# Designing a nanobody against a Prevotella anti-sigma factor antagonist

The target is an anti-sigma factor antagonist from Prevotella sp. Its binding site is mostly helical, with hydrophobic side chains lying beside positively charged ones.

Target sequence: MFKITLSEQTEKLVFILVGDLDNAASPEAARGFEPVFERTDCNVLIDCTELNYISSSGLRILLNLYKHTHANHHWVTLKGMSNEVREVLVLGGFLQLFLTED

Starting nanobody (VHH): QVQLVESGGGLVQAGGSLRLSCAASGSISGFFSMGWYRQAPGKQRELVAAIFNGGITEYADSVKGRFTISRDNAKNTVYLQMNSLKPGDTAVYYCNLELIFGRDVLEYWGQGTQVTVSS

Here is the predicted structure of the unmutated complex.
Amino acid sequence: MFKITLSEQTEKLVFILVGDLDNAASPEAARGFEPVFERTDCNVLIDCTELNYISSSGLRILLNLYKHTHANHHWVTLKGMSNEVREVLVLGGFLQLFLTED
Amino acid sequence: QVQLVESGGGLVQAGGSLRLSCAASGSISGFFSMGWYRQAPGKQRELVAAIFNGGITEYADSVKGRFTISRDNAKNTVYLQMNSLKPGDTAVYYCNLELIFGRDVLEYWGQGTQVTVSS
Repeated sequence: MFKITLSEQTEKLVFILVGDLDNAASPEAARGFEPVFERTDCNVLIDCTELNYISSSGLRILLNLYKHTHANHHWVTLKGMSNEVREVLVLGGFLQLFLTED
Repeated sequence: QVQLVESGGGLVQAGGSLRLSCAASGSISGFFSMGWYRQAPGKQRELVAAIFNGGITEYADSVKGRFTISRDNAKNTVYLQMNSLKPGDTAVYYCNLELIFGRDVLEYWGQGTQVTVSS
């Protein structure tokens, strides 16, 4: 199961991801991230502490977030990734696009 | 610079098969994903299939079980084997390549190849 919550939208956008971001969850995740694409003026924090899994569709969603924020001179931070999720994101230099926090 | 060359499109009867190929010219470093999108007249361009660094694949629901994407790393070429074709698969198919260099994302598109499925 998957849940996305926008928990802060003042100086930056903060999203909390819970569960498995698989292909079935990707439409919900894309809708949840829509506020990012409506702005050009803020950084994004994605709390992955309770994110268990990410599929290729999830990687594409994250890439699109990066493209938008980077084009507007802002950044995306990924917080609290599990080792399993991190190992997926490291491949191909993908994780290097993001700032990371524990 | 990278150029993408698609081939393998054409006219085929429903139930038939086609194999698309897309070759990337030049040296590819920073590979993130390569794959196929399609666009029918009056419709939005949609993902068909992609293969990512590490071999993970992605398919549109409408083509799962009928289409297979594969990559020949030695030739920087991806293939889309399209089986059990339906008239609804009629579209221009575009090859797409995404590369990551440091913090830069580079995106390349082919010119497109027409696939027409007749009943």

Numbering runs sequentially along each chain, rather than by an antibody scheme. All structures and binding outcomes here are computed predictions, not measurements.

Initially, binder Phe32 rests against target Leu63 and Phe94, while binder Glu58 and Glu98 form salt bridges to target Arg60, with Glu98 also reaching Lys67. Each step makes replacements in the incumbent, the best design so far, and is judged against it.

## Step 1: Ser33Tyr/Ile100Lys

For the Ser33Tyr/Ile100Lys variant, we would expect binding to be much weaker than the incumbent's. Ser33 in CDR1 originally grazes target Arg60, and Ile100 in CDR3 lies against target Leu97. The variant cannot be placed reliably. A charge beside leucine is a plausible liability, but the bulky tyrosine could also be responsible.

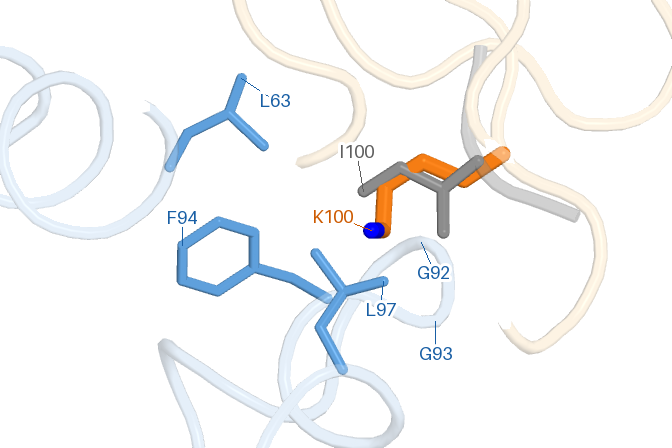
Ile100Lys, laid onto the earlier design's pose near target Leu63, Phe94 and Leu97, with the old side chain gray, the new one orange and target residues blue. Here and below, any dashes link polar atoms that lie close in one sampled model; only those that persist from model to model count as bonds in the text.

## Step 2: Asp104Gly

Computed binding places Asp104Gly below the incumbent. This CDR3 aspartate only brushes target Tyr66 and His70, yet without it the pose becomes uncertain. Such light contact hardly explains the loss; glycine may make the loop too flexible.

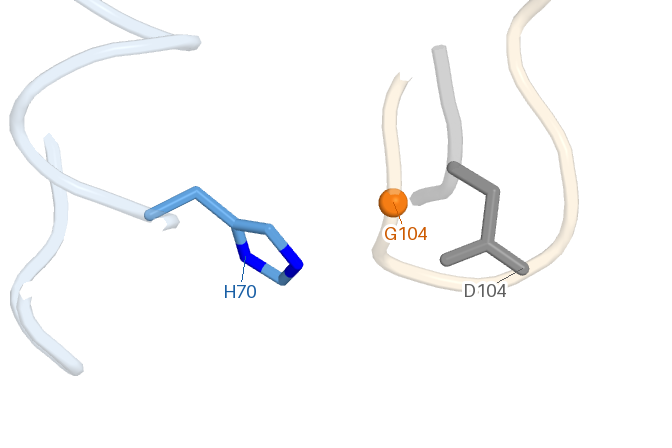
Asp104Gly beside target His70.

## Step 3: Ile56Met

The predicted effect of Ile56Met on binding is an improvement. In CDR2, isoleucine just reaches target Ser56, whereas methionine settles against Ser56, Leu59 and Val88. Binder Phe52 also gains contact with target Leu59, and binder Ile100 with target Gly93. The longer, flexible side chain apparently reaches hydrophobic surface that isoleucine misses in this background. The variant becomes the incumbent.

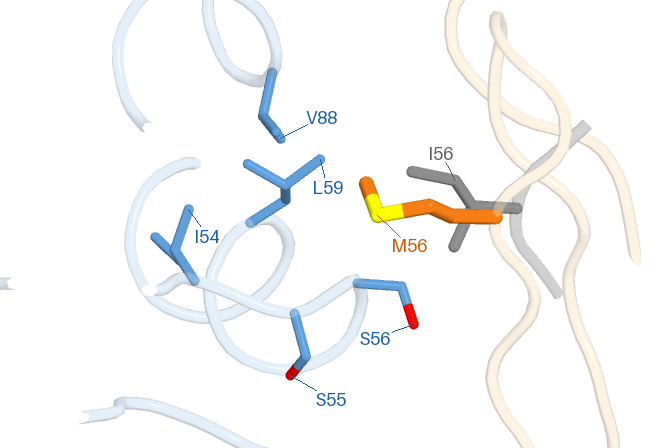
Ile56Met among target Ser56, Leu59 and Val88.

## Step 4: Arg103Trp

Following Arg103Trp, the modelled complex shows essentially unchanged binding. Both CDR3 residues make a backbone hydrogen bond to target Tyr66, and tryptophan adds contact with target Trp75. However, binder Glu58 loses its packing with target Ser56, and binder Val105 with target Leu97. These changes may cancel, and the incumbent stays.

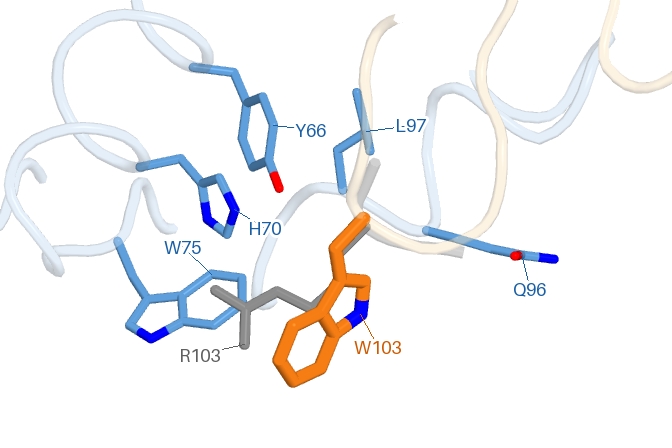
Arg103Trp near target Tyr66, His70 and Trp75.

## Step 5: Phe32Tyr/Phe52Gln

Phe32Tyr/Phe52Gln probably leaves the binder holding the target less tightly. Phe32 in CDR1 covers target Leu63 and Phe94, but tyrosine finds no lasting contact. In CDR2, glutamine meets target Phe94 instead of the Ser56 and Leu59 touched by Phe52. Binder Ser33 and Glu58 gain contacts with target Arg60, while binder Asn53 and Ile100 lose target Gly92 and Gly93, respectively. Both replacements add polarity over a hydrophobic surface, so either could be costly.

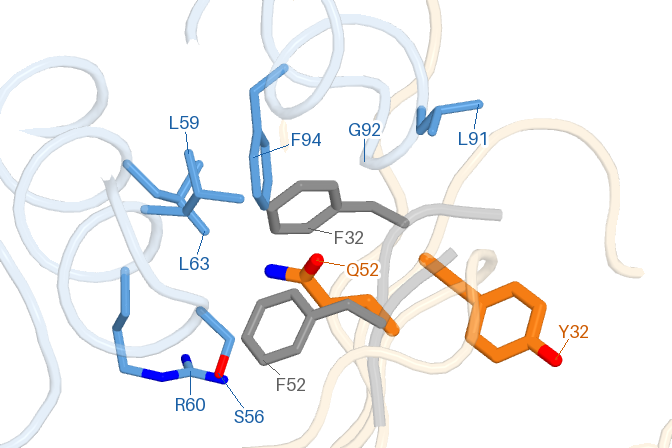
Phe32Tyr/Phe52Gln with target Ser56, Leu59, Leu63 and Phe94.

## Step 6: Phe32Ile/Thr57Asp

With Phe32Ile/Thr57Asp, predicted affinity increases greatly. Isoleucine keeps the contacts with target Leu63 and Phe94, and aspartate in CDR2 keeps the backbone hydrogen bond to target Ser56.

The differences lie nearby. Binder Phe52 reaches target Phe94, binder Asn53 hydrogen-bonds to the backbone of target Leu91, and binder Ile100 meets target Gln96. Meanwhile, binder Met56 leaves target Leu59, and binder Glu58 leaves target Ser56 and Ser57. A smaller residue 32 may let the loops reseat, and added negative charge may suit this basic site, but the contributions cannot be separated. Both replacements enter the incumbent.

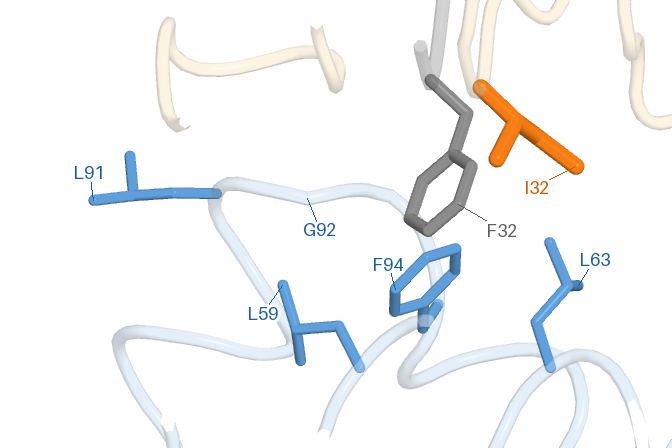
Phe32Ile near target Leu59, Leu63 and Phe94.

## Step 7: Ser33Gly/Asn53Leu/Asp57Lys/Arg103Leu

We would expect Ser33Gly/Asn53Leu/Asp57Lys/Arg103Leu to bind far more weakly than the incumbent. Gly33 forfeits serine's hydrogen bond to target Arg60, and Leu53 loses asparagine's bond to target Leu91. Lys57 retains the backbone bond to target Ser56 but reverses the charge. Leu103 keeps backbone bonds to target Tyr66 and His70 and leans on His70, while losing arginine's bond to Leu97. The lost hydrogen bonds and the charge reversal are all possible causes.

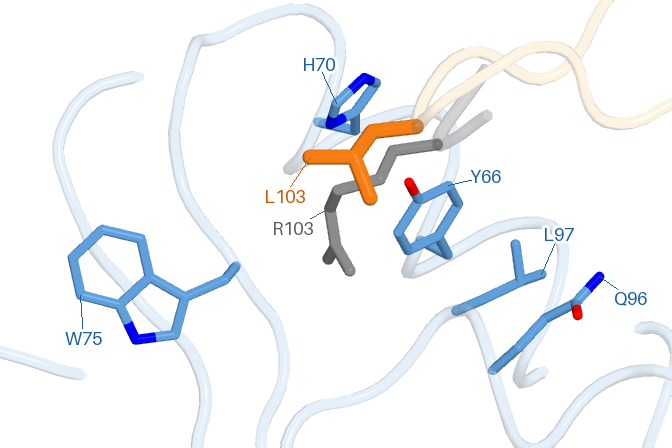
Arg103Leu near target Tyr66, His70 and Leu97.

## Step 8: Phe52Val/Gly54Ser/Asp57Gly/Asp104Ile

Modelling puts the binding of Phe52Val/Gly54Ser/Asp57Gly/Asp104Ile far below the incumbent's. Beforehand, Phe52 spans target Ser56, Leu59, Arg60 and Phe94, and Gly54 skims target Leu91. Asp57 bonds through its backbone to target Ser56, and Asp104 hydrogen-bonds to target His70. No dependable pose emerges afterwards. Valine is probably too small to stand in for the ring, although altered loop flexibility or the loss of two acids could matter as much.

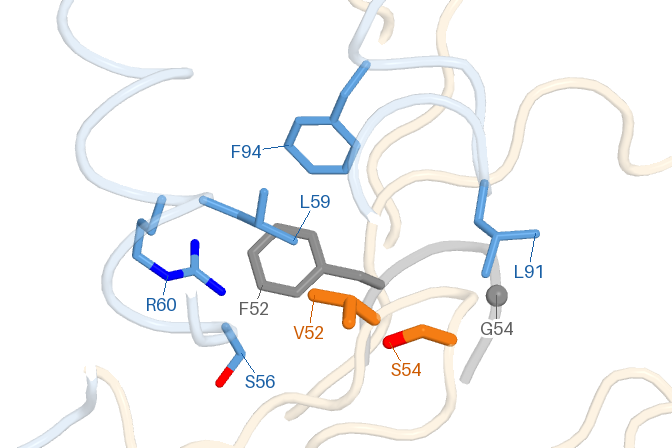
Phe52Val/Gly54Ser with target Leu59, Arg60, Leu91 and Phe94.

## Step 9: Phe31Leu/Asn53Ser/Met56Ile/Arg103Trp

The computed effect of Phe31Leu/Asn53Ser/Met56Ile/Arg103Trp is improved binding. Leu31 in CDR1 brushes target Gly93, where phenylalanine has no persistent contact. Ser53 gives up asparagine's bond to target Leu91. Ile56 touches target Ser56, Leu59 and Leu91, where methionine touches Ser55 and Ser56. Trp103 keeps the backbone bonds to target Tyr66 and His70, trading arginine's bond to Leu97 for packing with Trp75 and Leu97. Binder Phe52 shifts from target Ser56 to Gly92, and binder Ile100 gains target Phe94.

Broader hydrophobic contact may explain the gain. Isoleucine at 56 trails methionine in step 3, and Trp103 is neutral in step 4, so their value may depend on their neighbours. All four replacements carry forward.

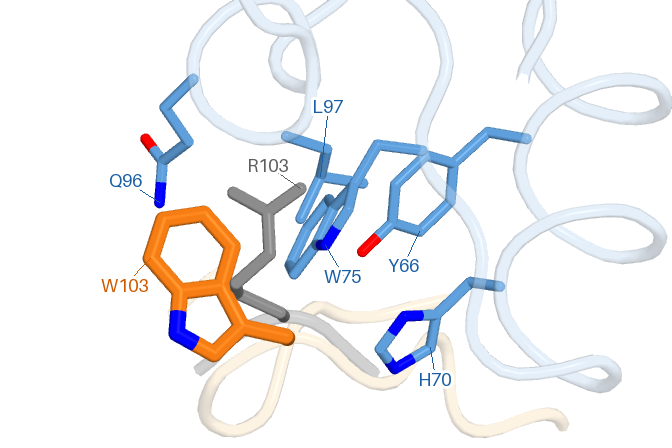
Arg103Trp with target Tyr66, His70, Trp75 and Leu97.

## Step 10: Phe52His/Gly55Val/Glu58Asp/Ile100Val

Following Phe52His/Gly55Val/Glu58Asp/Ile100Val, the complex shows severely impaired binding in the model. In the incumbent, Phe52 covers target Leu59, Arg60, Gly92 and Phe94, and Gly55 lies just beside Leu91. Glu58 forms a salt bridge with target Arg60, and Ile100 meets target Phe94, Gln96 and Leu97. The variant has no trustworthy pose. A more polar ring, a stiffer turn and two shortened side chains could together undo the fit.

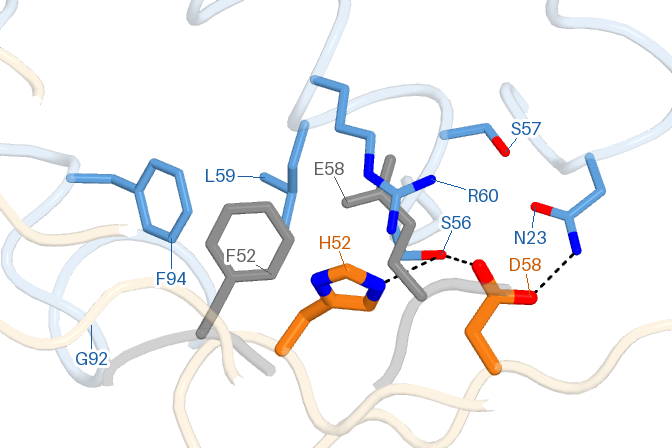
Phe52His/Glu58Asp near target Ser56, Leu59, Arg60 and Phe94.

## Step 11: Ser53Thr/Ile56Tyr/Glu98Asp/Trp103Val

Ser53Thr/Ile56Tyr/Glu98Asp/Trp103Val is likely to loosen the binder's hold. Thr53 is as peripheral as serine, and Asp98 in CDR3 preserves the salt bridges to target Arg60 and Lys67. Tyr56 keeps target Leu91 but exchanges Ser56 and Leu59 for Val88. Val103 retains its backbone bonds and rests on target His70 instead of Trp75 and Leu97. The altered packing is a plausible cause, though no replacement is isolated.

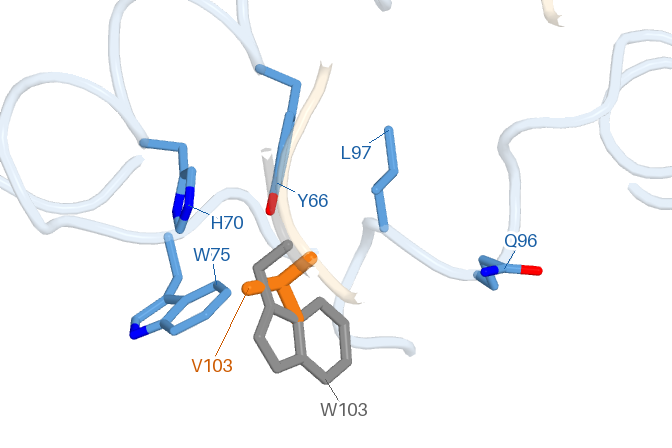
Trp103Val near target His70, Trp75 and Leu97.

## Step 12: Asp57Gln/Trp103Leu

With Asp57Gln/Trp103Leu, predicted affinity roughly matches the incumbent's. Gln57 keeps the backbone bond to target Ser56. Leu103 keeps those to target Tyr66 and His70, although the packing with Trp75 and Leu97 disappears. Unless the replacements offset each other, neither the charge at 57 nor the ring at 103 is essential, which fits positions that bond through the main chain. The incumbent stays.

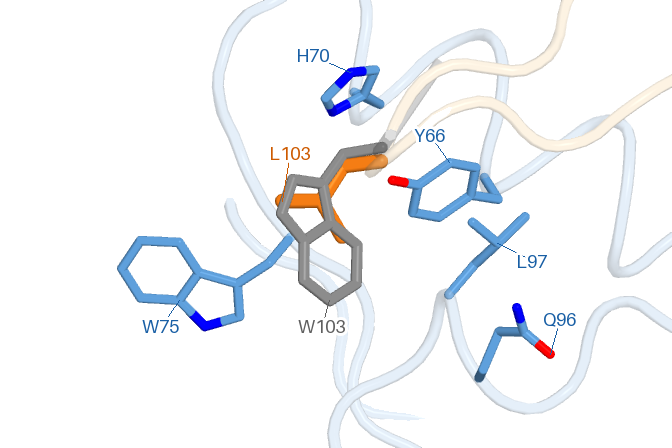
Trp103Leu with target Tyr66, His70, Trp75 and Leu97.

## Step 13: Ala50Leu/Phe52Val/Ile56Val/Glu107Gln

For Ala50Leu/Phe52Val/Ile56Val/Glu107Gln, we would expect much weaker binding. Ala50 in CDR2 sits at the edge of target Arg60, Phe52 and Ile56 share target Leu59, and Glu107 in CDR3 forms a salt bridge with target Lys67. The variant's position on the target is unresolved. The two valines remove hydrophobic bulk, leucine may crowd the arginine, and glutamine removes a charge; any could contribute.

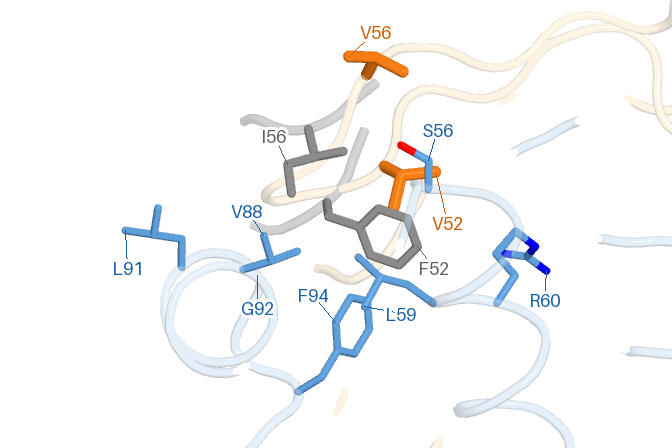
Phe52Val/Ile56Val among target Ser56, Leu59, Leu91 and Phe94.

## Step 14: Ile32Thr/Gly55Ser

Computed binding for Ile32Thr/Gly55Ser falls below the incumbent's. Threonine hydrogen-bonds to the backbone of target Gly92 but abandons isoleucine's contacts with Leu63 and Phe94. Binder Ser55 loses glycine's faint contact with target Leu91. Binder Ser33 gains a bond to target Arg60, while binder Ile100 leaves target Gln96. As in step 5, a hydroxyl at 32 accompanies lost packing, suggesting a preference for nonpolar residues, though Ser55 may share the cost.

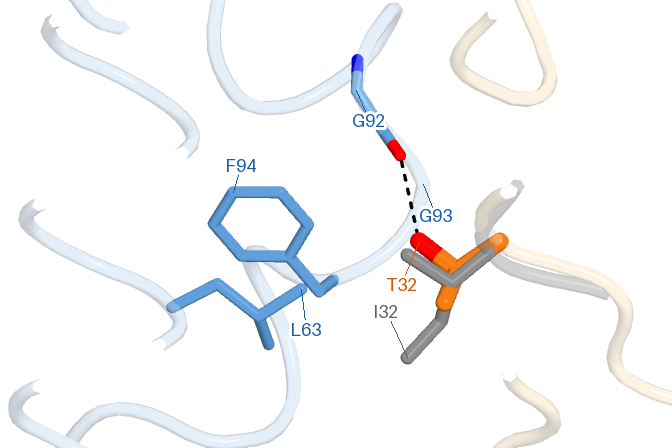
Ile32Thr near target Leu63, Gly92 and Phe94.

## Step 15: Ile100Ser/Glu107Trp

The predicted effect of Ile100Ser/Glu107Trp is a large reduction in binding. Serine replaces isoleucine's packing against target Phe94, Gln96 and Leu97 with a hydrogen bond to Gln96. Tryptophan still lies along target Lys67 but cannot form glutamate's salt bridge. Binder Glu58 also loses packing with target Arg60. The new bond apparently cannot repay the lost hydrophobic contact and charge pairing.

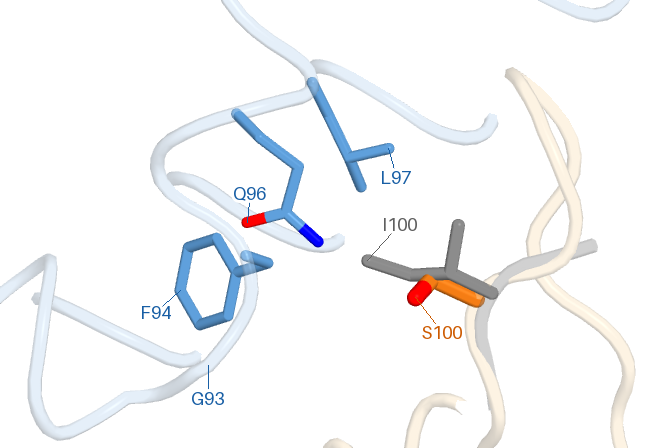
Ile100Ser beside target Phe94, Gln96 and Leu97.

## Step 16: Leu31Met/Glu107Gln

Leu31Met/Glu107Gln probably leaves the binder less tightly bound. Met31 loses leucine's marginal contact with target Gly93. Gln107 only grazes target Lys67, where glutamate both lies against it and pairs with its charge. The salt bridge seems the more important loss, although the replacements are not separated.

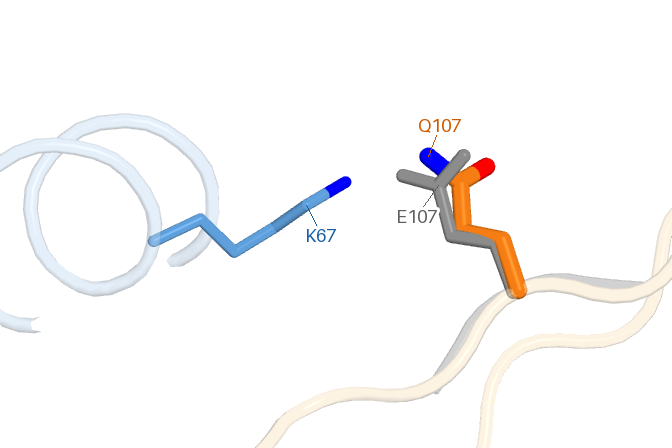
Glu107Gln beside target Lys67.

## What the target wants

The best design comes from step 9. It has a confidently modelled interface and is predicted to bind far better than the starting nanobody, from which it differs by Phe31Leu/Phe32Ile/Asn53Ser/Thr57Asp/Arg103Trp.

Final sequence: QVQLVESGGGLVQAGGSLRLSCAASGSISGLISMGWYRQAPGKQRELVAAIFSGGIDEYADSVKGRFTISRDNAKNTVYLQMNSLKPGDTAVYYCNLELIFGWDVLEYWGQGTQVTVSS

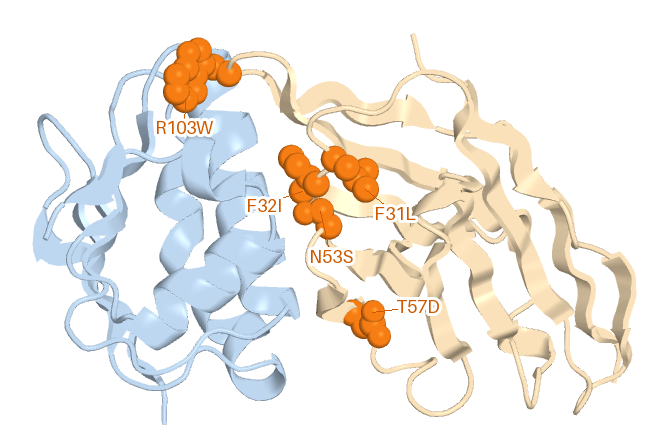
The whole final complex, with the target pale blue, the binder pale orange and side chains that differ from the start as orange spheres.

The predictions favor nonpolar cover for target Leu59, Leu63, Leu91, Phe94 and Leu97. The binder supplies it with isoleucine at 32 and 100, phenylalanine at 52, and isoleucine or methionine at 56, depending on the background.

They also favor acids at binder positions 58, 98 and 107, facing target Arg60 and Lys67, and Asp104 beside target His70. Binder positions 57 and 103 bond through their backbones and appear more tolerant, while Gly54 makes a main-chain bond with target Leu91.

The changes to avoid are polar or smaller residues at 52 and 100, hydroxyls at 32, removal of the acids at 104 and 107, and replacement of the glycines at 54 and 55. Apart from Asp104Gly, these warnings rest on combined replacements, so they are tendencies in the predictions rather than isolated effects.